# Side-chain swaps in a minibinder against a Nocardia universal stress protein

An arginine stands out on a helix of the target, a universal stress protein from Nocardia. Its charged tip can pair with acids, its long stem can lie against nonpolar groups, and beside it runs an exposed strand edge. Every structure and binding effect described here is computed rather than measured.

Target sequence: MVLVGVDDSVSSWRAAAYAAGLARREDALLIMIYIRPVVAVTGPYGSVDVSPDHSHSILSHITESLRHTAGRGVPRWQFVVSRGDPSTGLIHAADRYQADVVVLGTSRRRWGRFSSSVSCTLVKTARWPVTVVP

Starting binder, 91 residues: HNIYGGPLILLDEDGEHRFERSEDLQRYLDRKGIPYIVVFQPVTLPDGRPAWLDRVEVIAKYKKYLENPPENVTLDPQGWLVFTQIEPREN

Predicted structure:
């Protein structure tokens, strides 16, 4: 089972393409996970969740990309949506779905720090092989 | 002729709740502050039409759901309540 983090960035789609190829070659289930941030704004009547939700956009992108390879060469796949911290969410998903490998992109090339922090956390956990795709 | 299952009906301390779609269940869980995972899986119906299998997976912290689960609810070995619905794809 191959787990890959997706966030609708170019680097995450490169990572997803790599993960799909790996899953196809190994005849493994591909799990693509999108982790929504938790963002709330407190107003006079309580908190309002203002978190962006790209799940439909990402799912549409997945299905459109696979349309060109439909039926053959497409791994078995699932799209998973969760909320919270990306590092915590990836760890929980890898554990829940018993991932054999975790694949990540470098989600903000110009900054790099965000992707480094997540991949560093997973490597330090030392429970799964981690592949970082530039 | 509904091959996708019926509405989700939940009973809790606040009464009976009816959810026609997984999005309605998700709004309820959000309002209650209950964490959950949404899974989208492509499936093929017996007649060959494409569909989505939609699952909402919830950490089972409400004993009422475990003791009297609704029709569209199962409990997996890890203790997650799993609500399942099959939706036809538009294309």
């Amino acid at each position: 089972m191959v787990l890959v983090g997706v966030d609708d960035s170019v680097s995450s789609w490169r990572a997803a393409a790599y993960a799909a190829g790996l899953a196809r070659r190994e005849d493994a289930l591909l799990i693509m996970i999108y982790i929504r941030p938790v963002v709330a704004v407190t107003g006079p009547y309580g908190s309002v969740d203002v978190s962006p939700d790209h799940s439909h956009s990402i799912l549409s992108h997945i299905t459109e990309s696979l349309r060109h390879t439909a039926g053959r060469g497409v791994p078995r796949w699932q799209f998973v949506v969760s909320r919270g911290d990306p590092s915590t969410g990836l760890i929980h998903a890898a554990d829940r779905y018993q991932a054999d490998v975790v694949v990540l992109g470098t989600s903000r090339r110009r900054w790099g720090r965000f992707s480094s922090s997540v991949s560093c956390t997973l490597v330090k956990t030392a429970r799964w092989p981690v592949t970082v795709v530039p | 002729h509904n091959i996708y299952g019926g509405p989700l009906i939940l009973l809790d301390e606040d009464g009976e709740h009816r959810f026609e779609r997984s999005e309605d269940l998700q709004r309820y869980l959000d309002r209650k502050g209950i964490p959950y995972i949404v899974v989208f899986q492509p499936v093929t119906l017996p007649d060959g039409r494409p569909a989505w299998l939609d699952r909402v997976e919830v950490i089972a912290k409400y004993k009422k759901y475990l003791e009297n689960p609704p029709e569209n609810v199962t409990l997996d070995p890890q203790g997650w309540l799993v609500f399942t619905q099959i939706e036809p794809r538009e294309n």

The binder's third strand pairs with that edge, its Val38 and Phe40 forming backbone hydrogen bonds to target Val81 and Phe79. Binder Glu57, Asp76, Gln78 and Trp80 gather around the arginine, target Arg96. Each mutant is made from, and compared with, the current lead, meaning the best design so far. All swaps are in the binder.

## Ile37 to Glu and Gln78 to Asn

Q: Before Ile37 to Glu and Gln78 to Asn go on the order sheet, is the pair predicted to hurt binding?

A: No, it is predicted to help, and this mutant becomes the current lead. Loop residue Ile37 only grazes the target, whereas Glu37 rests against target Val80 and Ser82, hydrogen-bonds to Ser82 and Tyr97, and forms a salt bridge with Arg96. The shorter Asn78, in another loop, gives up a hydrogen bond to target Arg96, and binder Glu57 loses its bond to target Tyr97. The glutamate looks the likelier source of the gain, though this mutant alone cannot separate the swaps.

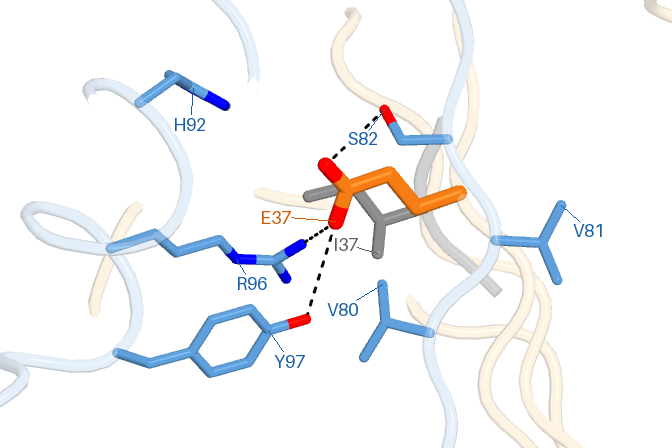
Ile37 to Glu, with the old side chain gray, the new one orange, and target residues including Ser82, Arg96 and Tyr97 blue. In every panel, a dashed line is a polar contact in that particular model; the description keeps to bonds found in a majority of the models.

## Glu37 to Ile

Q: Does Glu37 to Ile retain, exceed or fall short of the current lead's predicted binding?

A: It falls far short. Restoring isoleucine removes the salt bridge to target Arg96 and the hydrogen bonds to Ser82 and Tyr97. Because binder Asn78 stays in place, this mutant isolates the value of Glu37, which is kept. A carboxylate seems to suit this cluster of hydrogen-bond donors much better than a hydrocarbon does.

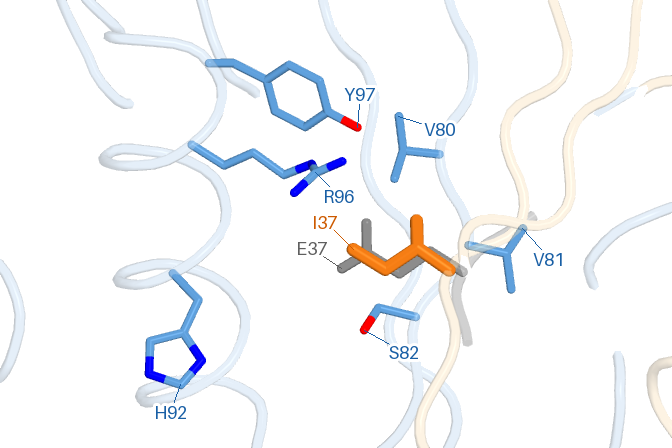
Glu37 to Ile beside target Val80, Ser82, Arg96 and Tyr97.

## Val38 to Leu and Phe40 to Thr

Q: How would you characterise the outcome of Val38 to Leu with Phe40 to Thr?

A: Predicted binding is severely impaired, and the mutant cannot be placed reliably on the target. Both positions make the strand pairing in the current lead, where Phe40 also nestles against target His56, Leu59 and Phe79. Threonine may be too small for that patch, and leucine favors strands less than valine does, but neither swap can be blamed alone.

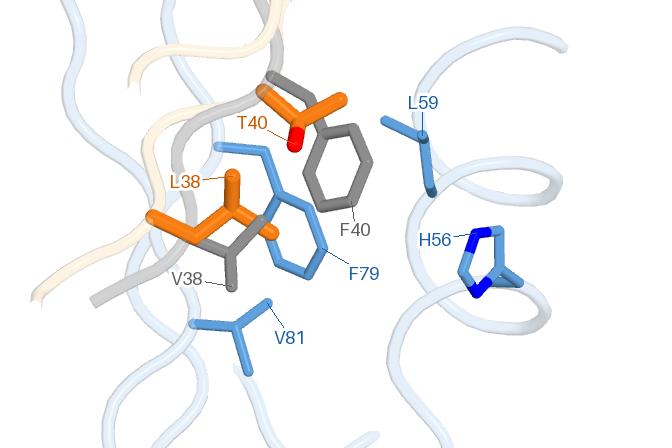
Val38 to Leu and Phe40 to Thr, laid onto the earlier pose, with target His56, Leu59, Phe79 and Val81.

## Asp30 to Glu and Phe40 to Lys

Q: Does Asp30 to Glu with Phe40 to Lys leave binding unchanged?

A: No, predicted binding drops sharply, again without a trustworthy pose. In the current lead, Asp30 on the first helix forms a salt bridge with target Arg83. Glutamate keeps that charge, while Lys40 would bring a charge to the nonpolar target Leu59 and Phe79. Losing Phe40 is the suspect shared with the previous mutant, although neither case isolates it.

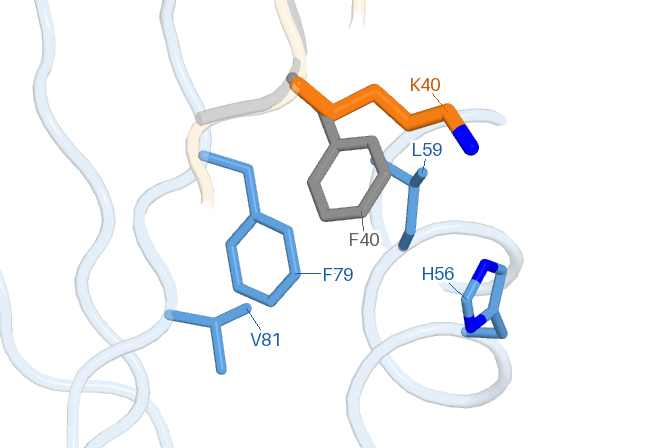
Phe40 to Lys, laid onto the earlier pose, with target His56, Leu59 and Phe79.

## Trp80 to Tyr

Q: Before I order Trp80 to Tyr, should I expect it to hurt binding?

A: Yes, predicted binding suffers greatly. From the binder's sixth strand, either ring lies against target Arg96, so the contacts do not explain the loss. The broader tryptophan ring may cover the arginine better.

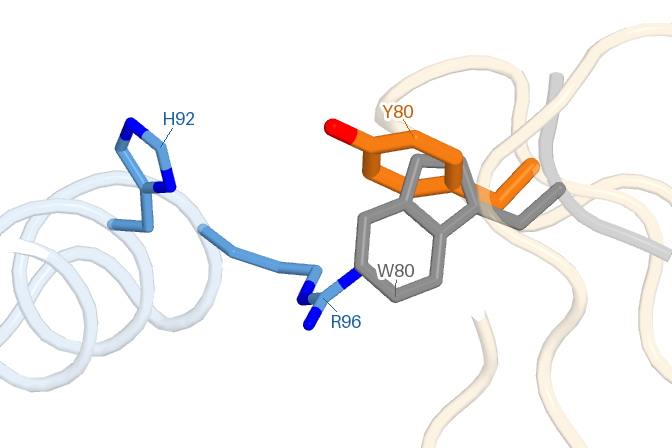
Trp80 to Tyr near target His92 and Arg96.

## Trp52 to Tyr

Q: Does Trp52 to Tyr match, beat or trail the current lead?

A: It trails in predicted binding. Trp52, on the fourth strand, leans on target Leu59 and Trp77. Tyrosine keeps the Leu59 contact and adds a hydrogen bond to target Thr63, but loses Trp77. That bond, even with a new contact between binder Phe40 and target Val81, apparently cannot replace the aromatic packing.

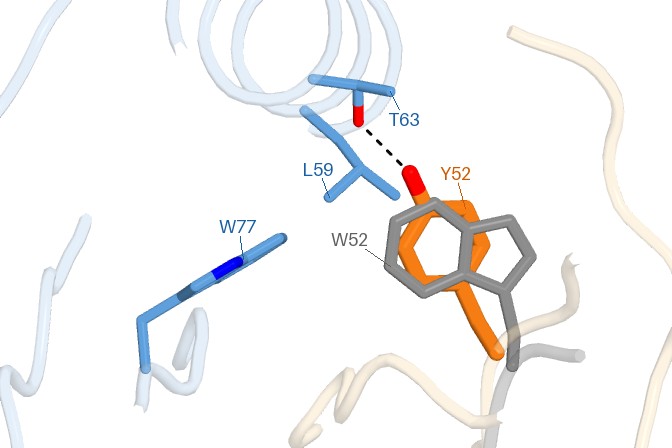
Trp52 to Tyr with target Leu59, Thr63 and Trp77.

## Val39 to Ile

Q: What is the binding outcome of Val39 to Ile?

A: Computed binding is greatly impaired. Both side chains sit against target Gln78 and Val80, so the contacts offer no explanation. Possibly the extra carbon crowds a snug spot in the middle of the paired strand.

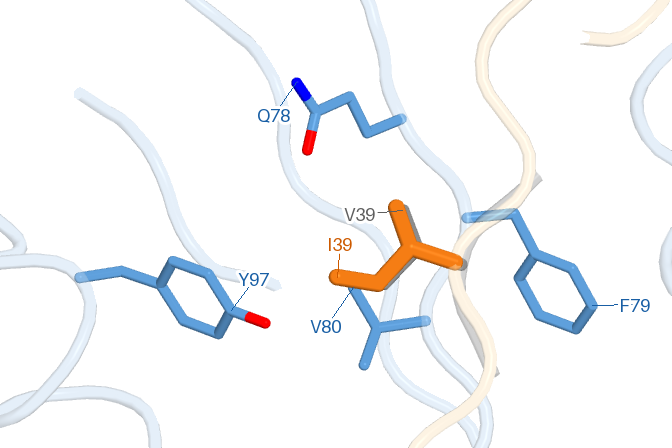
Val39 to Ile among target Gln78, Phe79, Val80 and Tyr97.

## Ile59 to Pro

Q: Does Ile59 to Pro leave binding unchanged?

A: No, predicted binding goes up, and this mutant becomes the current lead. Neither residue at this loop position keeps a steady contact with the target, though binder Tyr36 now settles against target Arg83. Proline restricts the backbone, so it may help indirectly by holding the loop in a useful shape.

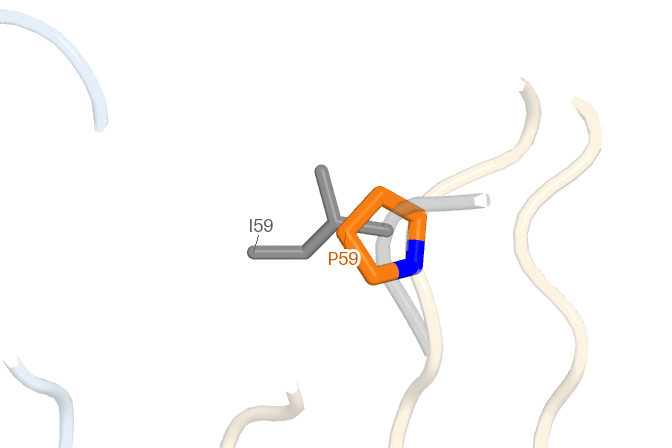
Ile59 to Pro, with no target residue close enough to draw.

## Asp30 to Ile

Q: Before Asp30 to Ile joins the order, is it expected to hurt binding?

A: Yes, modelled binding suffers. The helix loses its salt bridge to target Arg83, and isoleucine merely brushes target Ser47, Asp49 and Arg83. A nonpolar side chain seems to gain little in these polar surroundings.

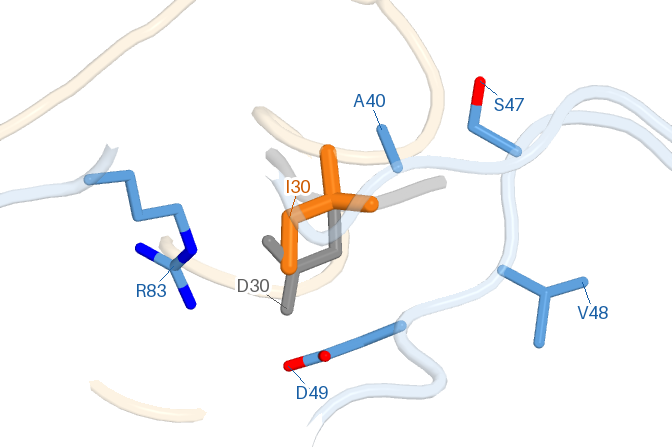
Asp30 to Ile near target Ser47, Asp49 and Arg83.

## Asp76 to Thr

Q: Does Asp76 to Thr retain, exceed or fall short of the current lead's binding?

A: It is predicted to fall short. Asp76, on the fifth strand, forms a salt bridge with target Arg96, while neutral threonine makes no lasting target contact. Binder Tyr36 also loses its hydrogen bond and packing with target Arg83. The missing charge is the simplest reading, though the indirect loss may contribute.

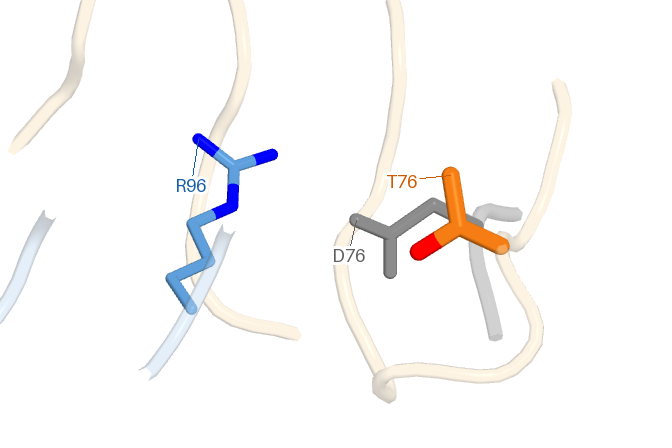
Asp76 to Thr beside target Arg96.

## Gly33 to Ser and Glu37 to Val

Q: How does binding fare with Gly33 to Ser and Glu37 to Val?

A: It is predicted to be much weaker, and no dependable pose emerges. Valine cannot reproduce the bonds from Glu37 to target Ser82 and Arg96, which fits the earlier isoleucine result. However, loop residue Gly33 skims target residues Tyr45 to Val48, and serine could crowd them or strain the loop, so either swap may contribute.

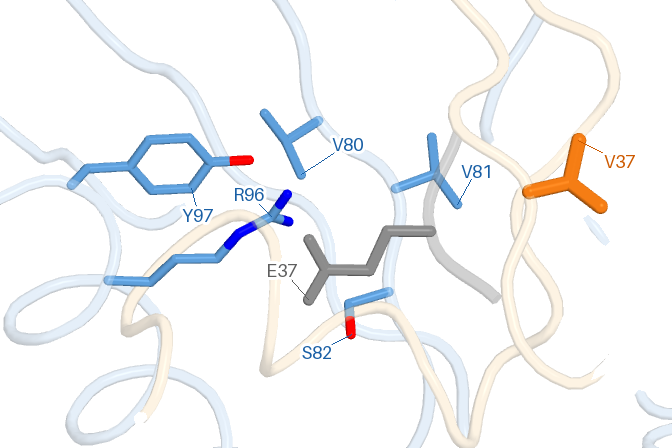
Glu37 to Val, laid onto the earlier pose, with target Ser82, Arg96 and Tyr97.

## Glu57 to Trp

Q: Is binding the same after Glu57 to Trp?

A: No, predicted binding goes down. Glu57, on the fourth strand, forms a salt bridge with target Arg96, which tryptophan hardly reaches. Binder Asp76 loses its own bridge to that arginine too, suggesting that the bulky ring disturbs the arrangement around it.

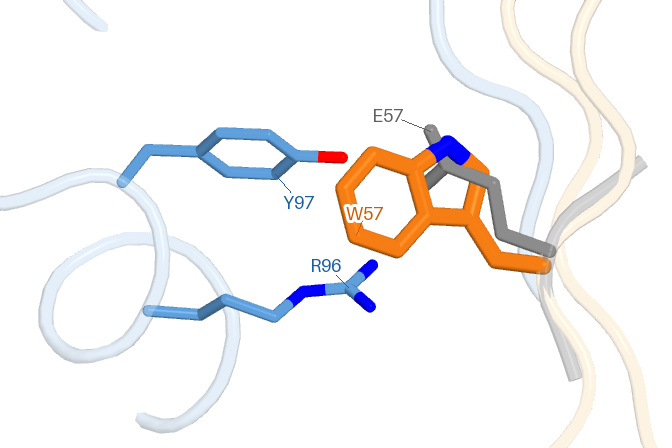
Glu57 to Trp near target Arg96 and Tyr97.

## Asp76 to Asn

Q: If I order Asp76 to Asn, should I expect binding to suffer?

A: Yes, it is predicted to weaken. Asparagine has nearly the shape of aspartate but no charge, and the salt bridge to target Arg96 fades to a glancing contact. Packing is also lost between binder Tyr36 and target Arg83, and between binder Phe40 and target His56. Together with the threonine mutant, this suggests that position 76 needs its negative charge.

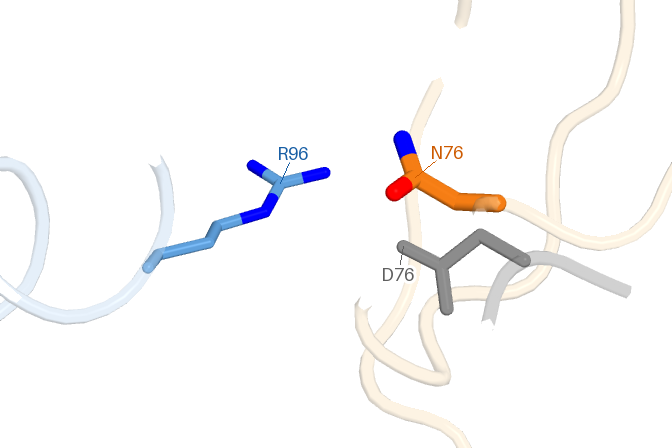
Asp76 to Asn beside target Arg96.

## Glu57 to Pro

Q: Does Glu57 to Pro match, beat or trail the current lead?

A: It beats it in predicted binding and becomes the current lead. The contacts do not explain why: proline gives up the salt bridge to target Arg96, binder Tyr36 lets go of target Arg83, and binder Glu37 loses its packing against target Ser82. Proline may favor a helpful backbone shape. Unlike tryptophan, it also preserves the bridge from binder Asp76, which could be why the two replacements fare differently.

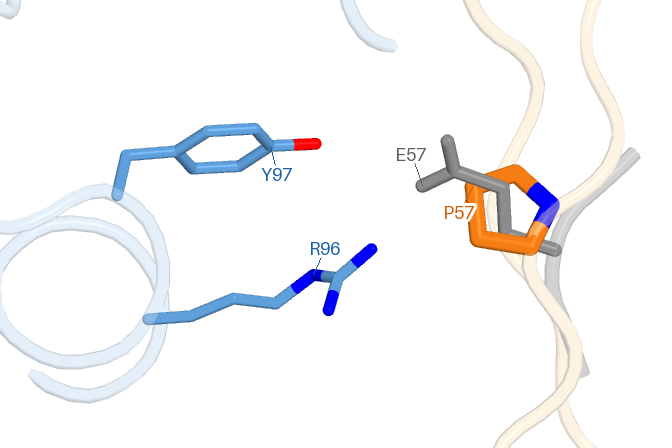
Glu57 to Pro near target Arg96 and Tyr97.

## Pro57 to Glu and Trp80 to Tyr

Q: How would you characterise Pro57 to Glu combined with Trp80 to Tyr?

A: Predicted binding is impaired. Glu57 regains its salt bridge to target Arg96, while Tyr80 stays against that arginine and adds a hydrogen bond to target His92. Each residue was the less favored option in an earlier single swap, so both may contribute here. Added polar contacts do not guarantee a better design.

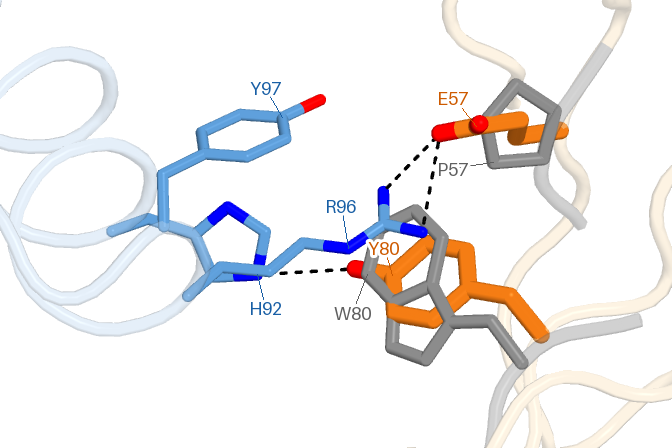
Pro57 to Glu and Trp80 to Tyr with target His92, Arg96 and Tyr97.

## Asn78 to Gln

Q: Does Asn78 to Gln leave binding unchanged?

A: Yes, predicted binding is essentially unchanged, and the current lead keeps Asn78. The longer glutamine lies along target Arg96 and hydrogen-bonds to its side chain and backbone, where asparagine makes only faint contact. The cost of ordering a flexible side chain and displacing water may offset those bonds.

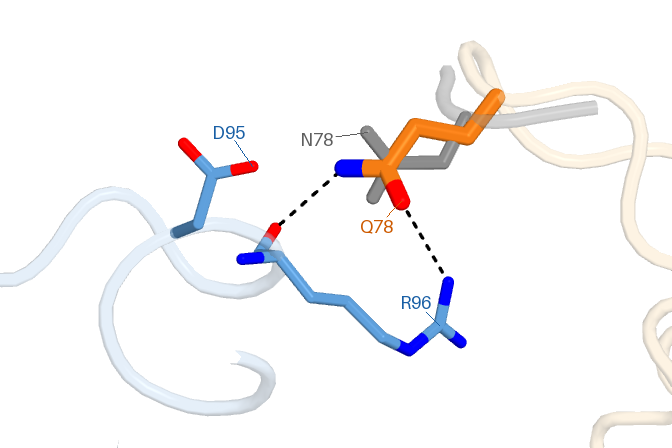
Asn78 to Gln beside target Asp95 and Arg96.

## Asp30 to Tyr and Pro42 to Leu

Q: Before Asp30 to Tyr and Pro42 to Leu go on the order sheet, is the pair predicted to hurt binding?

A: Yes, predicted binding suffers badly. Tyr30 rests against target Asp49 and Arg83 but forfeits the salt bridge. On the third strand, Leu42 loses most of proline's contact with target Trp77. Binder Trp52 gains contact with target Thr63, apparently too little to compensate. The damage cannot be assigned to either swap alone.

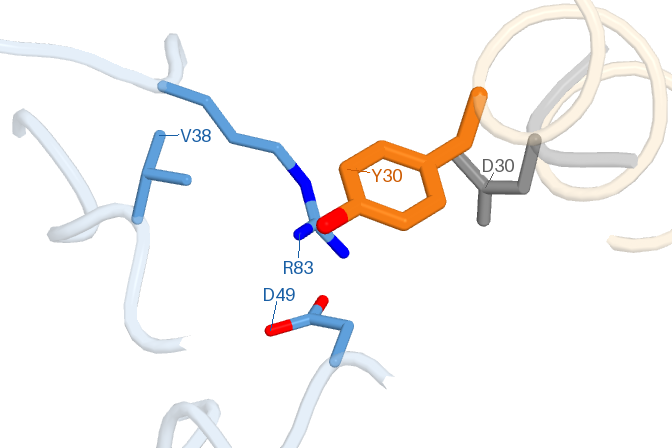
Asp30 to Tyr with target Val38, Asp49 and Arg83.

## What this target wants from a binder

The best design overall carries Ile37 to Glu, Glu57 to Pro, Ile59 to Pro and Gln78 to Asn. Its predicted binding is far better than that of the starting design, and its interface is modelled with confidence.

Final binder: HNIYGGPLILLDEDGEHRFERSEDLQRYLDRKGIPYEVVFQPVTLPDGRPAWLDRVPVPAKYKKYLENPPENVTLDPNGWLVFTQIEPREN

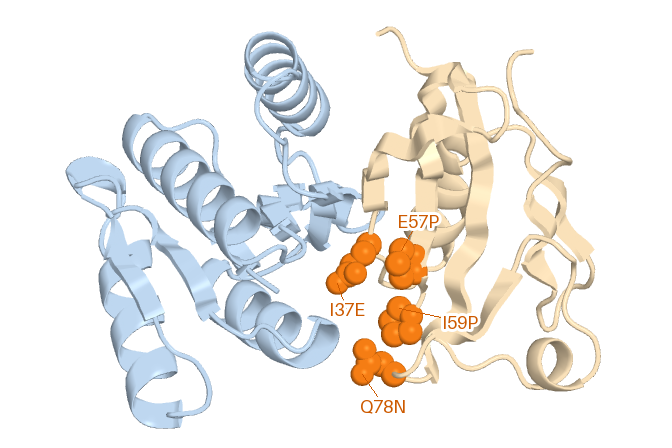
The final complex, with the target pale blue, the binder pale orange, and side chains that differ from the start as orange spheres.

The predictions favor a binder strand paired with the target's edge through the backbones of Val38 and Phe40. Along it, they prefer valine to isoleucine at binder position 39. Binder Phe40, Pro42 and Trp52 cover the nonpolar patch around target Leu59, Trp77 and Phe79, although the evidence for Phe40 and Pro42 comes only from paired swaps. Binder Gln41 and Arg55 hydrogen-bond to target Gln78, but their importance is untested.

Around target Arg96, the predictions favor acids at binder positions 37 and 76 and tryptophan at 80, with Glu37 also reaching target Tyr97. Binder Asp30 supplies another acid for target Arg83. Proline is favored at binder positions 57 and 59, perhaps for backbone shape, while position 78 accepts asparagine or glutamine.

The predictions argue against neutralising binder Asp30, Glu37 or Asp76, shrinking Trp52 or Trp80 to tyrosine, placing a bulky ring at 57 and, more tentatively, putting a polar side chain at 40.